# Nanobody Mutations on an HPt Domain

The target was the HPt (histidine-containing phosphotransfer) domain-containing protein from an unclassified Mucilaginibacter.

Target sequence: MNANKPYDLTTIYAISDNNPEFLEKLLLVFTDAVSADIISLKAAANDNNWPEVGQLAHKIKPSLSHFGITSLTDVIRGLEHNSGTDSAYLKAMVNQLDNVMGNVLMGLKEEFPAVFK

Starting nanobody, numbered, like the target, sequentially from its first residue: DVQLVESGGGLVQAGGSLGLSCAASGTNSDILGMGWYRQAPGKQREMVATSYQDSFLFYADSAKGRFTISRDNAKNTVYLQMNSLKPEDTAVYYCNYIEQISPGVVERYWGQGTQVTVSS

Computed backbone of the complex, before any changes:
């Protein structure tokens, strides 16, 4: 396990019960779902639809926790509970979410090349 | 403390259907995941279907298209509808429950199993 990874899969390994087929399905389904939700979140932010951003952040939050993406804990909470926050600040948080998740996906592809082809 | 009560197994002809259910008691307020594993004679236990976080459904390739998992959160109960059954589905089916105790710590619980036998 790479000590400098932007994720920690301890919870995911426990959920999969060390079953290789289940682990692969977890990795693919979660990353596909989170990627799709981030695309929608960015679109909502571009439209200044902050209630929708909050709903999508709420939806993404458990996956970040289970993948041990702790660098985004404050970011996802701030996007979820965004009332009264300056829109330029919120858009910067969206950019940080997108950037960290890009690093996460790249790291997962490097660790599991057979799963992500 | 955690108890899993399974029902619905039995003997069925190939091409038939069975419904399994499993109720969990003694659990925390939220279930992280519930599902079904099976073990045929001489084989390792394998995941059949899992409902995770109410949003994610996972199926083994051997079950996909024939089996449907569903969940009633108010009753902490998971169901497995098995259609188009084949003799190779013959196995003991185990209910499985997963909860997160603390960050990075997951507990897994198993039922006693229910026999499903599919005759040709």
């Amino acid at each position: 396990m790479n000590a400098n990874k932007p994720y920690d899969l301890t919870t995911i390994y426990a959920i999969s019960d060390n079953n290789p087929e289940f682990l692969e399905k977890l990795l693919l389904v979660f990353t596909d779902a989170v990627s799709a939700d981030i695309i929608s979140l960015k679109a909502a932010a571009n439209d200044n639809n902050w209630p929708e951003v909050g709903q999508l952040a709420h939806k993404i939050k458990p996956s970040l926790s289970h993948f041990g993406i702790t660098s985004l804990t404050d970011v996802i909470r701030g996007l979820e509970h965004n009332s009264g926050t300056d829109s330029a600040y919120l858009k910067a948080m969206v950019n940080q979410l997108d950037n960290v998740m890009g690093n996460v996906l790249m790291g997962l592809k490097e660790e599991f090349p057979a799963v992500f082809k | 403390d955690v108890q899993l009560v399974e029902s619905g197994g039995g003997l069925v002809q190939a091409g038939g259907s069975l419904g399994l259910s499993c109720a969990a008691s003694g659990t925390n307020s939220d279930i992280l995941g519930m599902g079904w594993y099976r073990q045929a004679p001489g084989k390792q236990r394998e995941m059949v279907a899992t409902s995770y976080q109410d949003s994610f459904l996972f199926y083994a390739d051997s079950a996909k298209g024939r089996f449907t998992i569903s969940r009633d959160n108010a009753k902490n109960t998971v169901y497995l509808q098995m259609n188009s059954l084949k003799p190779e589905d013959t196995a003991v089916y185990y209910c499985n429950y997963i909860e997160q105790i603390s960050p990075g710590v997951v507990e897994r619980y198993w039922g006693q199993g229910t026999q499903v036998t599919v005759s040709s």

Every structure and every change in affinity described here was computed with a predictive model; none was measured at the bench.

## T50V and Q53L

The first mutant changed two residues in CDR2 of the starting nanobody. Thr50 packed against the target's Phe22, a helix residue. Gln53 lay against the target's His66, also on a helix, and hydrogen-bonded to it.

The pair was expected to leave affinity about where it was, so the start remained the running best. Val50 still packed on Phe22. Leu53 kept its packing on His66 but, having no polar group, gave up the hydrogen bond. The binder's Met47 also gained packing on the target's Lys25, which may have helped to balance that loss.

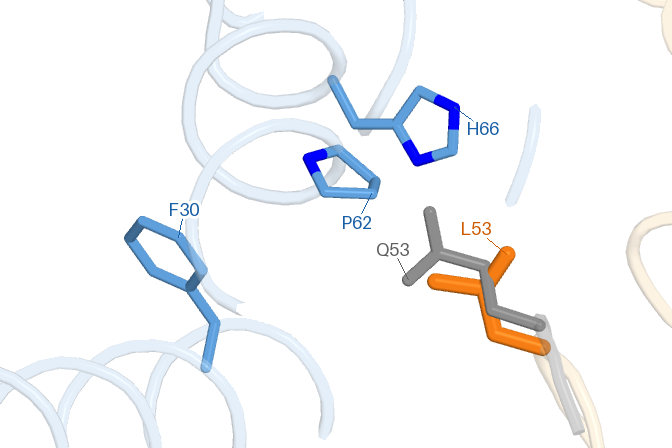
Q53L in close-up, with the old side chain in gray, the new one in orange and the target's Phe30, Pro62 and His66 in blue. Only one of the repeated predictions is pictured each time, with dashes for its possible hydrogen bonds; some don't hold up in repeat predictions, and the text doesn't count them.

## Y52D and I98T

This mutant joined a CDR2 mutation to one in CDR3. Tyr52 packed on the target's Ile15, Phe30 and His66 and hydrogen-bonded to His66. Ile98 packed on Ile15 as well, so both mutations fell around the same target residue.

Affinity was expected to drop severely, and the running best did not change. The model could not settle on a binding pose, so there were no new contacts to read. Both mutations replaced a largely hydrophobic side chain with a smaller, more polar one, which probably suited Ile15 poorly. The two were not separated, so neither can be blamed alone.

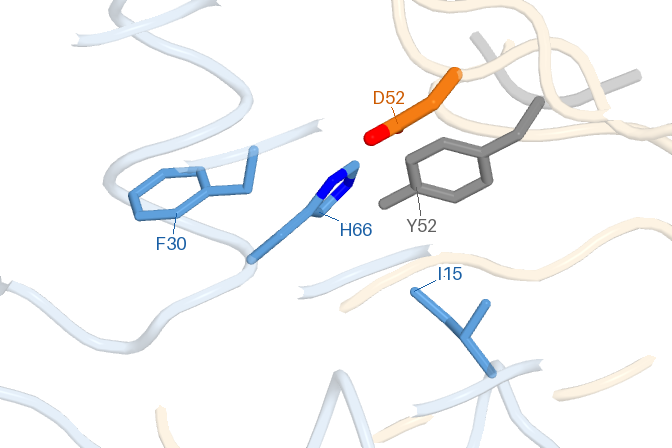
Y52D in close-up, with the target's Ile15, Phe30 and His66.

## Y52D and G104D

The same Tyr52 mutation was then paired with a different partner. Gly104, in CDR3, made only slight contact with the target's Thr11.

This time expected affinity was about level with the running best, which stayed in place. The nanobody, however, had been modelled in a different pose. Asp52 now formed a salt bridge with the target's Lys91, hydrogen-bonded to Ser87, and packed on both of them and on Ala88. Asp104 lay at the edge of Gln96. The acid had probably found a basic partner, but at another site, so this result says little about whether aspartate can replace Tyr52 in the original one.

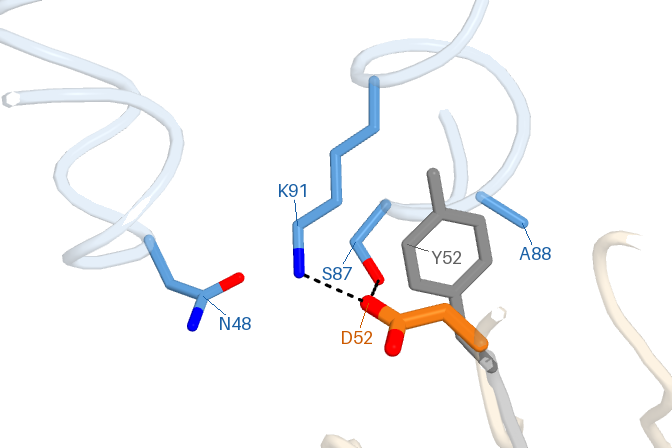
Y52D in close-up, with the old binder laid onto the new pose and the target's Asn48, Ser87, Ala88 and Lys91 drawn.

## F58Y and G104N

Phe58, in CDR2, packed on a helical patch of the target made by Phe22, Lys25, Leu26 and Val29. Gly104 again started with little more than a touch on Thr11. This mutant changed both.

Affinity was expected to stay about the same, and neither mutation was carried forward. The pose shifted: Tyr58 packed only on Phe22, while the backbone of Asn104 hydrogen-bonded to Thr11. Elsewhere, the binder's Tyr37 gained a hydrogen bond to the target's Asp17, and Gln53 lost its bond to His66. The gains and losses may simply have offset one another.

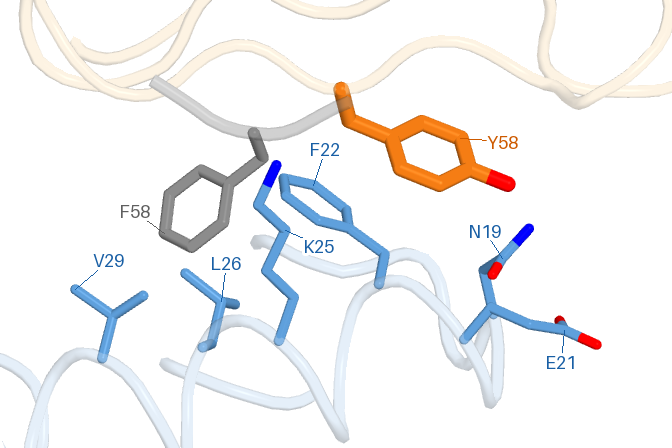
F58Y in close-up, with the target's Asn19, Glu21, Phe22, Lys25, Leu26 and Val29.

## Y52P, Y59T and I98G

Three residues changed together here. Tyr52 and Ile98 made the contacts already described around Ile15. Tyr59, in CDR2, contributed a hydrogen bond from its backbone to the target's Lys25.

The mutant was expected to reduce affinity drastically, and the running best held. No dependable pose emerged. Proline and glycine offered much less side chain than tyrosine and isoleucine for covering Ile15, a plausible cause of the loss. The share owed to Y59T remains unknown.

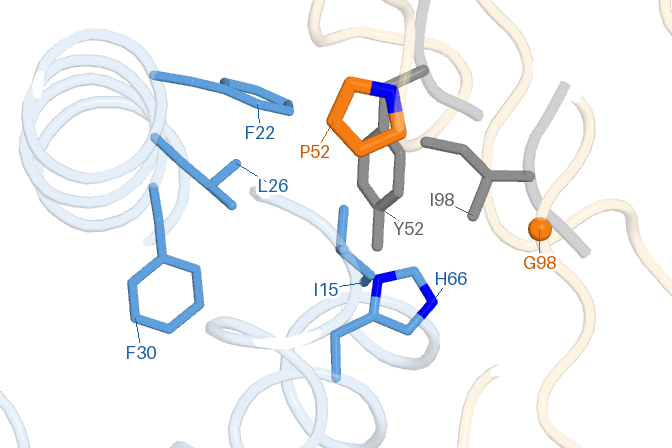
Y52P and I98G in close-up, with the target's Ile15, Phe22, Leu26, Phe30 and His66.

## Y52K, Q100R and R108W

Tyr52 was mutated once more, now with two CDR3 residues. Gln100 only grazed His66. Arg108 formed a salt bridge with the target's Asp17, packed on it, and used its side chain to hydrogen-bond to the backbone of Ala14 and Ile15.

A very large loss of affinity was expected, and the start was still the running best. The modelled complex was too uncertain to give contacts. Tryptophan carries no positive charge, so R108W would be expected to cost the salt bridge with Asp17. With three mutations at once, that is only a partial explanation.

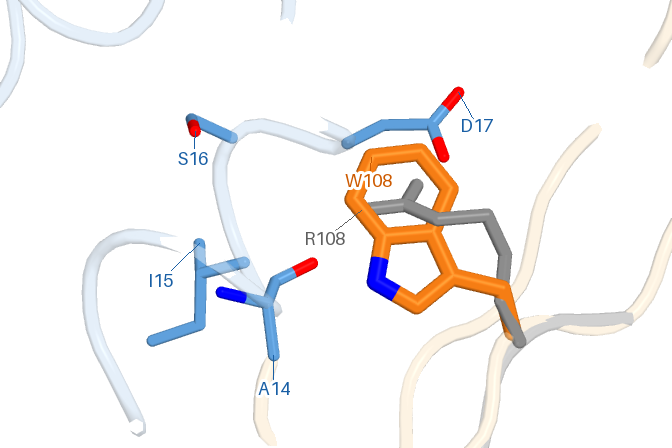
R108W in close-up, with the mutant laid onto the earlier design's pose and the target's Ala14, Ile15, Ser16 and Asp17 drawn.

## S29G and F58Y

Ser29, in CDR1, had no steady contact with the target. Phe58 still packed on Phe22, Lys25, Leu26 and Val29. This mutant brought F58Y back with a new partner.

The combination was expected to enhance affinity, and it became the running best, carrying both mutations forward. Tyr58 now packed on the target's Asn19, Glu21 and Phe22 and hydrogen-bonded to Asn19. Tyr37 gained a hydrogen bond to Asp17, and Leu32 packed on Thr11, while Gln53 lost its bond to His66. Tyrosine's hydroxyl probably suited the polar neighbor Asn19, which phenylalanine could not hydrogen-bond through its side chain. Gly29 touched nothing steadily, so the contacts show no role for it.

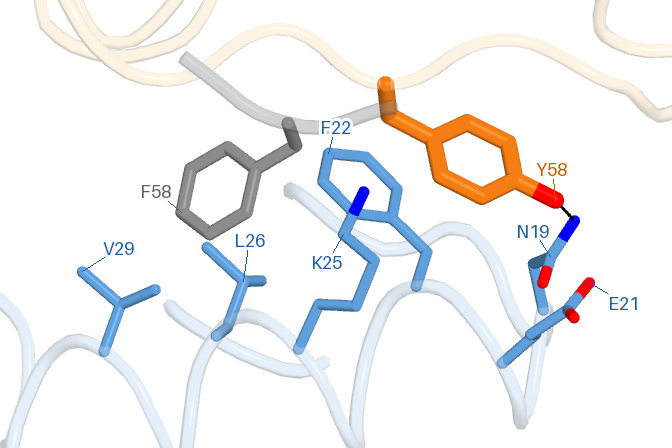
F58Y in close-up, with the target's Asn19, Glu21, Phe22, Lys25, Leu26 and Val29.

## S55G, Y58F and V106P

Starting from that new design, this mutant returned residue 58 to phenylalanine, giving up the tyrosine that bonded to Asn19. It also changed Ser55, a CDR2 residue without steady contacts, and Val106, a CDR3 residue packed on the target's Thr11 and Ala14.

Affinity was expected to fall steeply, and the running best was kept. The model found no reliable pose. Losing the hydroxyl would remove the bond to Asn19, but the starting nanobody had managed with Phe58, so that alone is a weak explanation. The contacts do not reveal which mutation, or which combination, did the damage.

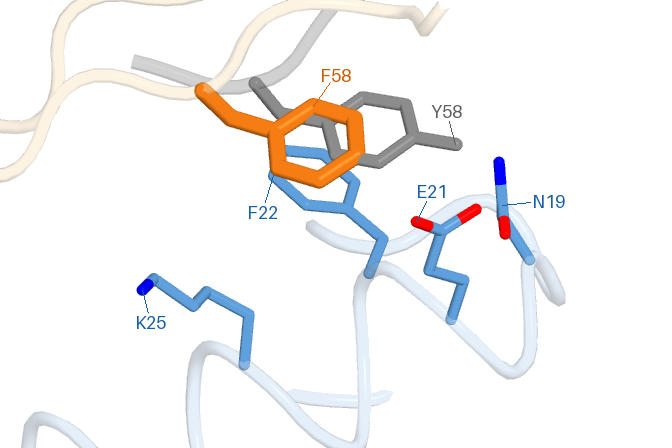
Y58F in close-up, with the target's Asn19, Glu21, Phe22 and Lys25.

## F56Y, Y58R and Y52H

All three mutations lay in CDR2. Phe56 packed on the target's Phe22, Lys25, Leu26 and Val29. Tyr58 covered Asn19, Glu21 and Phe22. Tyr52 now packed on Ile15, Leu26 and His66, and still hydrogen-bonded to His66.

The mutant was expected to weaken binding greatly, leaving the running best untouched. Its pose could not be trusted. Arginine put a charge where an aromatic ring had rested on Phe22, which may have been a poor exchange even with acidic Glu21 nearby. Still, the three mutations were never tested apart.

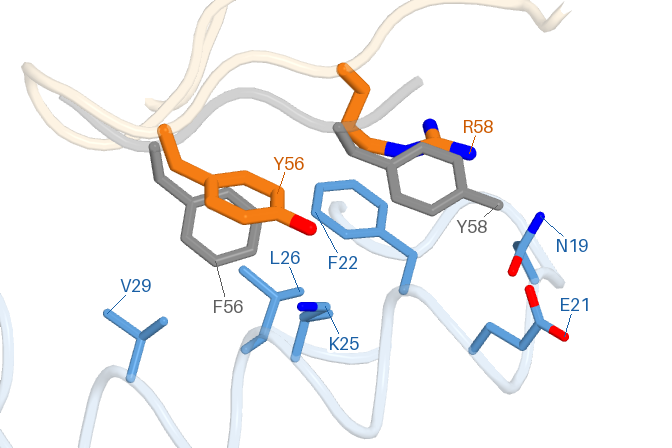
F56Y and Y58R in close-up, with the target's Asn19, Glu21, Phe22, Lys25, Leu26 and Val29.

## F56W, Y58R and G104L

Y58R appeared again, replacing the same tyrosine contacts. Phe56 was exchanged for the larger tryptophan, and Gly104, which brushed the target's Thr10 and Thr11, for leucine.

Once more a severe loss of affinity was expected, and the running best survived. No confident arrangement was modelled. Tryptophan's extra bulk may have crowded the helical patch under residue 56, though Y58R and G104L could each have contributed.

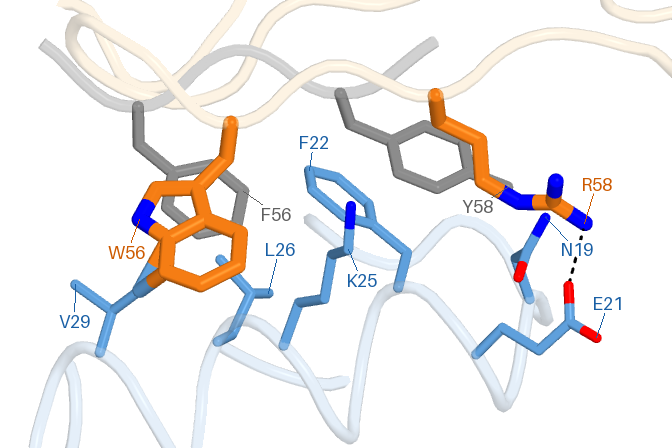
F56W and Y58R in close-up, with the target's Asn19, Glu21, Phe22, Lys25, Leu26 and Val29.

## Y52V, Y58E and G104E

This mutant removed both CDR2 tyrosines: Tyr52, on Ile15, Leu26 and His66, and Tyr58, on Asn19, Glu21 and Phe22. Gly104, still close to Thr10 and Thr11, became glutamate.

Expected affinity was far lower, so nothing was carried forward. Again there was no firm pose to inspect. Glutamate at position 58 would have brought a negative charge close to the target's own Glu21, a likely source of repulsion. Valine also lacked the hydroxyl and ring of Tyr52, so the blame cannot be assigned to one position.

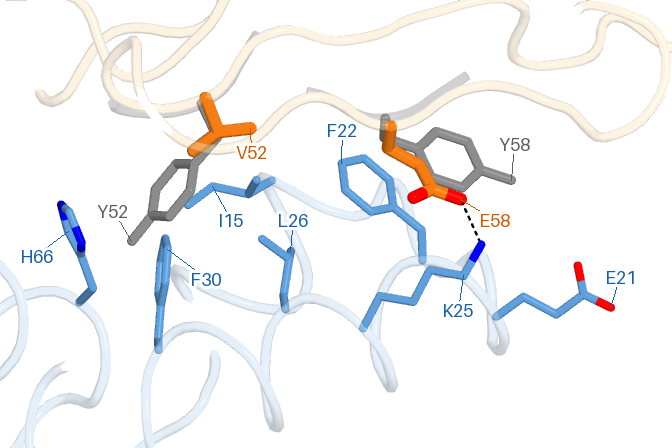
Y52V and Y58E in close-up, with the target's Ile15, Glu21, Phe22, Lys25, Leu26, Phe30 and His66.

## Y52R, F56E and G104I

Here Tyr52 and Phe56 both received charged replacements, while Gly104 became isoleucine. The old contacts were those of the running best: Tyr52 against Ile15, Leu26 and His66, Phe56 against Phe22, Lys25, Leu26 and Val29, and Gly104 at the edge of Thr10 and Thr11.

The mutant was expected to reduce affinity by a wide margin, and the running best stood. The modelled pose was unreliable. Glutamate might have been drawn to Lys25, but it would also have placed a charge among Phe22, Leu26 and Val29, which probably disfavored it. The other two mutations leave that reading open.

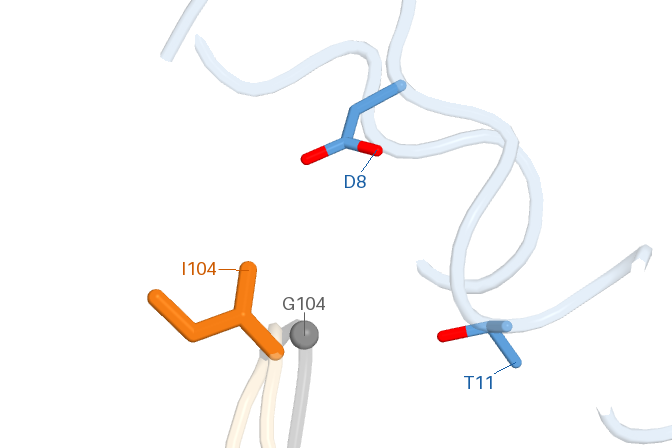
G104I in close-up, with the mutant laid onto the earlier design's pose and the target's Asp8 and Thr11 drawn.

## I98L, Q100M and G104N

All three mutations were in CDR3. Ile98 made light contact with the target's Ala14 and Ile15. Gln100 hydrogen-bonded to Thr11. Gly104 came close to Thr10 and Thr11 without settling on either.

This mutant was expected to enhance affinity and became the running best, so all three mutations were kept. Leu98 packed more firmly on Ala14 and Ile15, Met100 packed on His66, and Asn104 packed on and hydrogen-bonded to Asp8, a loop residue. Tyr58 lost its bond to Asn19, and Gln100's bond to Thr11 was gone. Asparagine's polar side chain plausibly suited Asp8 where glycine had none to offer, but the gain belongs to the group.

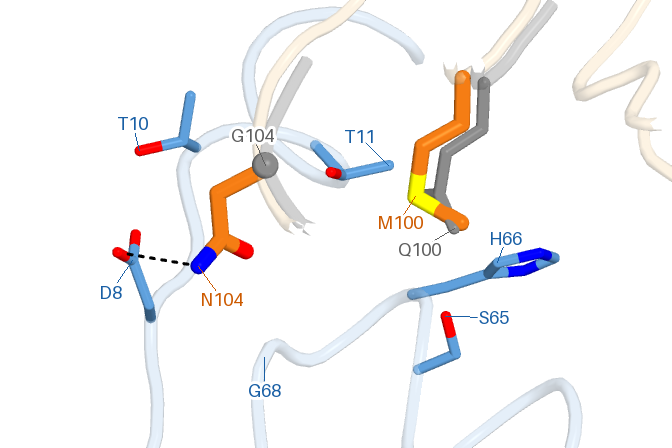
Q100M and G104N in close-up, with the target's Asp8, Thr10, Thr11, Ser65, His66 and Gly68.

## Y52M, M100Y and N104T

Two of the newly adopted residues changed again. Met100 packed on His66, and Asn104 held Asp8. Tyr52 still packed on Ile15, Leu26 and His66, with its hydrogen bond to His66.

Affinity was expected to drop sharply, and the running best did not move. This time a pose could be read. Met52 kept only Ile15, Tyr100 packed on Thr11 and His66, and Thr104 lost Asp8, barely reaching Thr11. The binder's Lys64 also lost its salt bridge with Glu21. Methionine could fill space but could not replace Tyr52's polar bond to His66, which probably accounts for part of the loss.

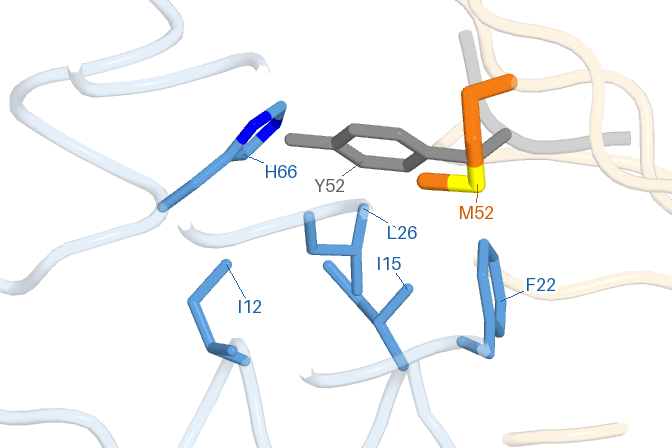
Y52M in close-up, with the target's Ile12, Ile15, Phe22, Leu26 and His66.

## D30N and T50S

Asp30, in CDR1, sat at the margin of His66. Thr50, in CDR2, packed on Phe22. Both received modest replacements.

Little change in affinity was expected, and the running best was retained. Asn30 had no steady contact, while Ser50 still packed on Phe22. Met100 gained packing on Thr11. Serine is only slightly smaller than threonine, consistent with its keeping the same neighbor.

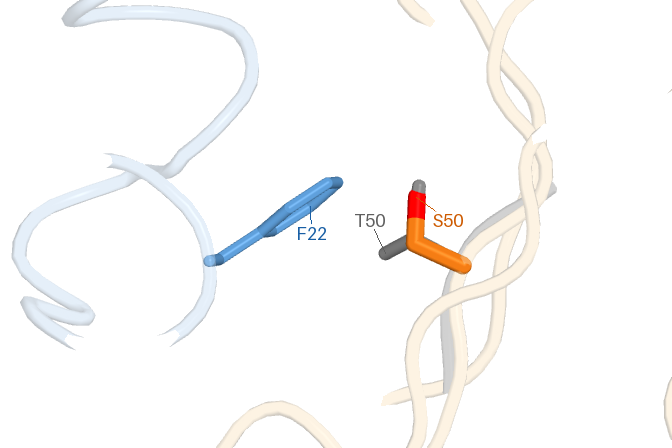
T50S in close-up, with the target's Phe22.

## D54T, M100R and V106P

Asp54, in CDR2, made no steady contact. Met100 packed on His66, and Val106 packed on Thr11 and Ala14. This mutant altered all three.

Affinity was expected to hold roughly steady, and the mutations were not adopted. Thr54 also stayed clear of the target. Arg100 exchanged the packing on His66 for a hydrogen bond to Ser65, and Pro106 packed on Thr10 and Ala14. A polar contact may have made up for the lost packing at position 100. V106P was evidently tolerable in this company.

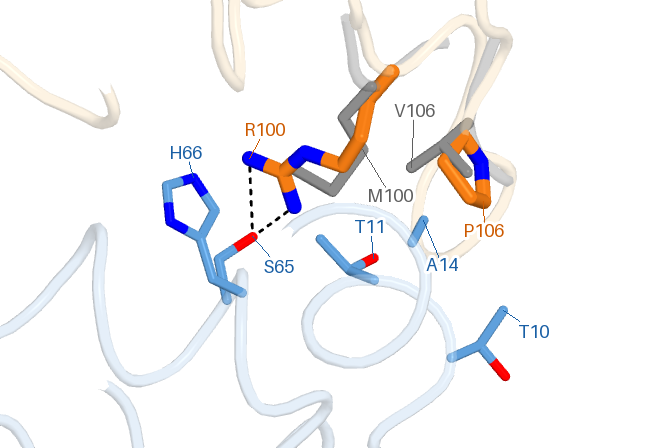
M100R and V106P in close-up, with the target's Thr10, Thr11, Ala14, Ser65 and His66.

## F56T and N104L

Phe56 packed on Phe22, Lys25, Leu26 and Val29, and Asn104 packed on and hydrogen-bonded to Asp8. Threonine and leucine took their places.

The expected result was a drastic loss of affinity, and the running best was unchanged. The model offered no secure pose. Leucine's side chain could not hydrogen-bond to Asp8, and threonine gave less hydrophobic surface than phenylalanine. Either could have mattered; the pair does not say which.

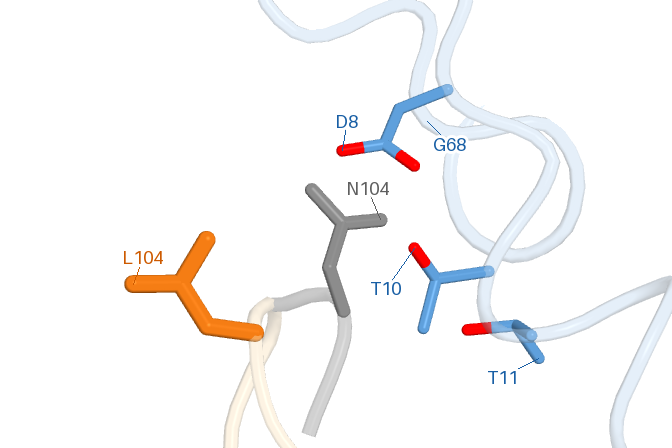
N104L in close-up, with the mutant laid onto the earlier design's pose and the target's Asp8, Thr10, Thr11 and Gly68 drawn.

## G33N, F56I and P103I

Gly33, in CDR1, and Pro103, in CDR3, had no steady contacts. Phe56 had its usual place on Phe22, Lys25, Leu26 and Val29. All three were changed together.

Affinity was expected to improve, and this mutant became the running best with its three mutations included. The side chain of Asn33 hydrogen-bonded to the backbone of Ile15 and packed on that residue. Ile56 kept Lys25 and Val29 but let go of Phe22 and Leu26. Ile103 packed on Ser65 and Thr70. Tyr58 regained its bond to Asn19, while Leu32 lost Thr11 and Val106 lost Ala14. New contacts from two formerly idle positions probably outweighed the narrower footprint of Ile56.

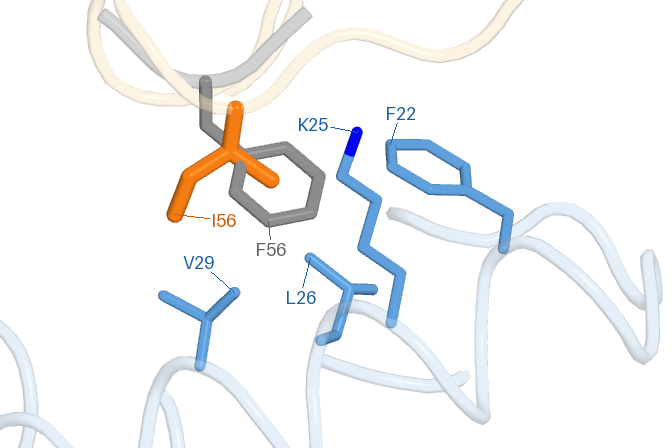
F56I in close-up, with the target's Phe22, Lys25, Leu26 and Val29.

## The Overall Best

That mutant was the overall best, with a predicted affinity far above that of the start. It carried S29G, G33N, F56I, F58Y, I98L, Q100M, P103I and G104N.

Final nanobody sequence: DVQLVESGGGLVQAGGSLGLSCAASGTNGDILNMGWYRQAPGKQREMVATSYQDSILYYADSAKGRFTISRDNAKNTVYLQMNSLKPEDTAVYYCNYLEMISINVVERYWGQGTQVTVSS

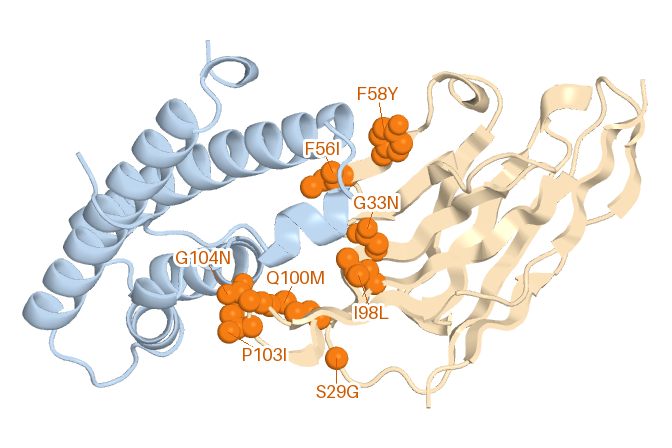
The whole final complex, with the target in pale blue, the binder in pale orange and the side chains that differ from the start as orange spheres.

## What This Target Wants from a Binder

The predictions favored a nanobody that covered the target's helical residues with hydrophobic and aromatic side chains and placed polar groups where the target could answer them.

Position 52 favored tyrosine, which combined packing on Ile15 and His66 with a hydrogen bond to His66. Every replacement came with a severe expected loss except Y52D beside G104D, and that mutant bound elsewhere in the model. Other mutations were always present, so the case is strong but not isolated.

Position 56 faced Lys25 and Val29 and favored a hydrophobic side chain. Isoleucine appeared in the best design, while tyrosine, tryptophan, glutamate and threonine all appeared in mutants with large expected losses. Position 58 favored tyrosine, which could reach Asn19 and still pack on Phe22. Phenylalanine served in the start, but arginine and glutamate are best avoided on present evidence.

In CDR3, position 98 favored leucine or isoleucine against Ile15; threonine and glycine fared badly in company. Position 104 favored asparagine, which could bond to Asp8, although its first appearance brought no expected gain. Leucine, isoleucine, glutamate and threonine there all coincided with large losses. Position 103 could use isoleucine beside Ser65 and Thr70, and in CDR1, position 33 could use asparagine to reach the backbone of Ile15. Each of those two was seen only once.

Other positions were more forgiving. Residue 50 accepted threonine, valine or serine against Phe22, and residue 100 accepted methionine or, in one mutant, arginine. Arg108 is worth keeping for its bonds to the target's backbone, though its only replacement came with two other mutations. The clearest caution is against charged or undersized side chains at the hydrophobic contacts, especially when several positions change at once.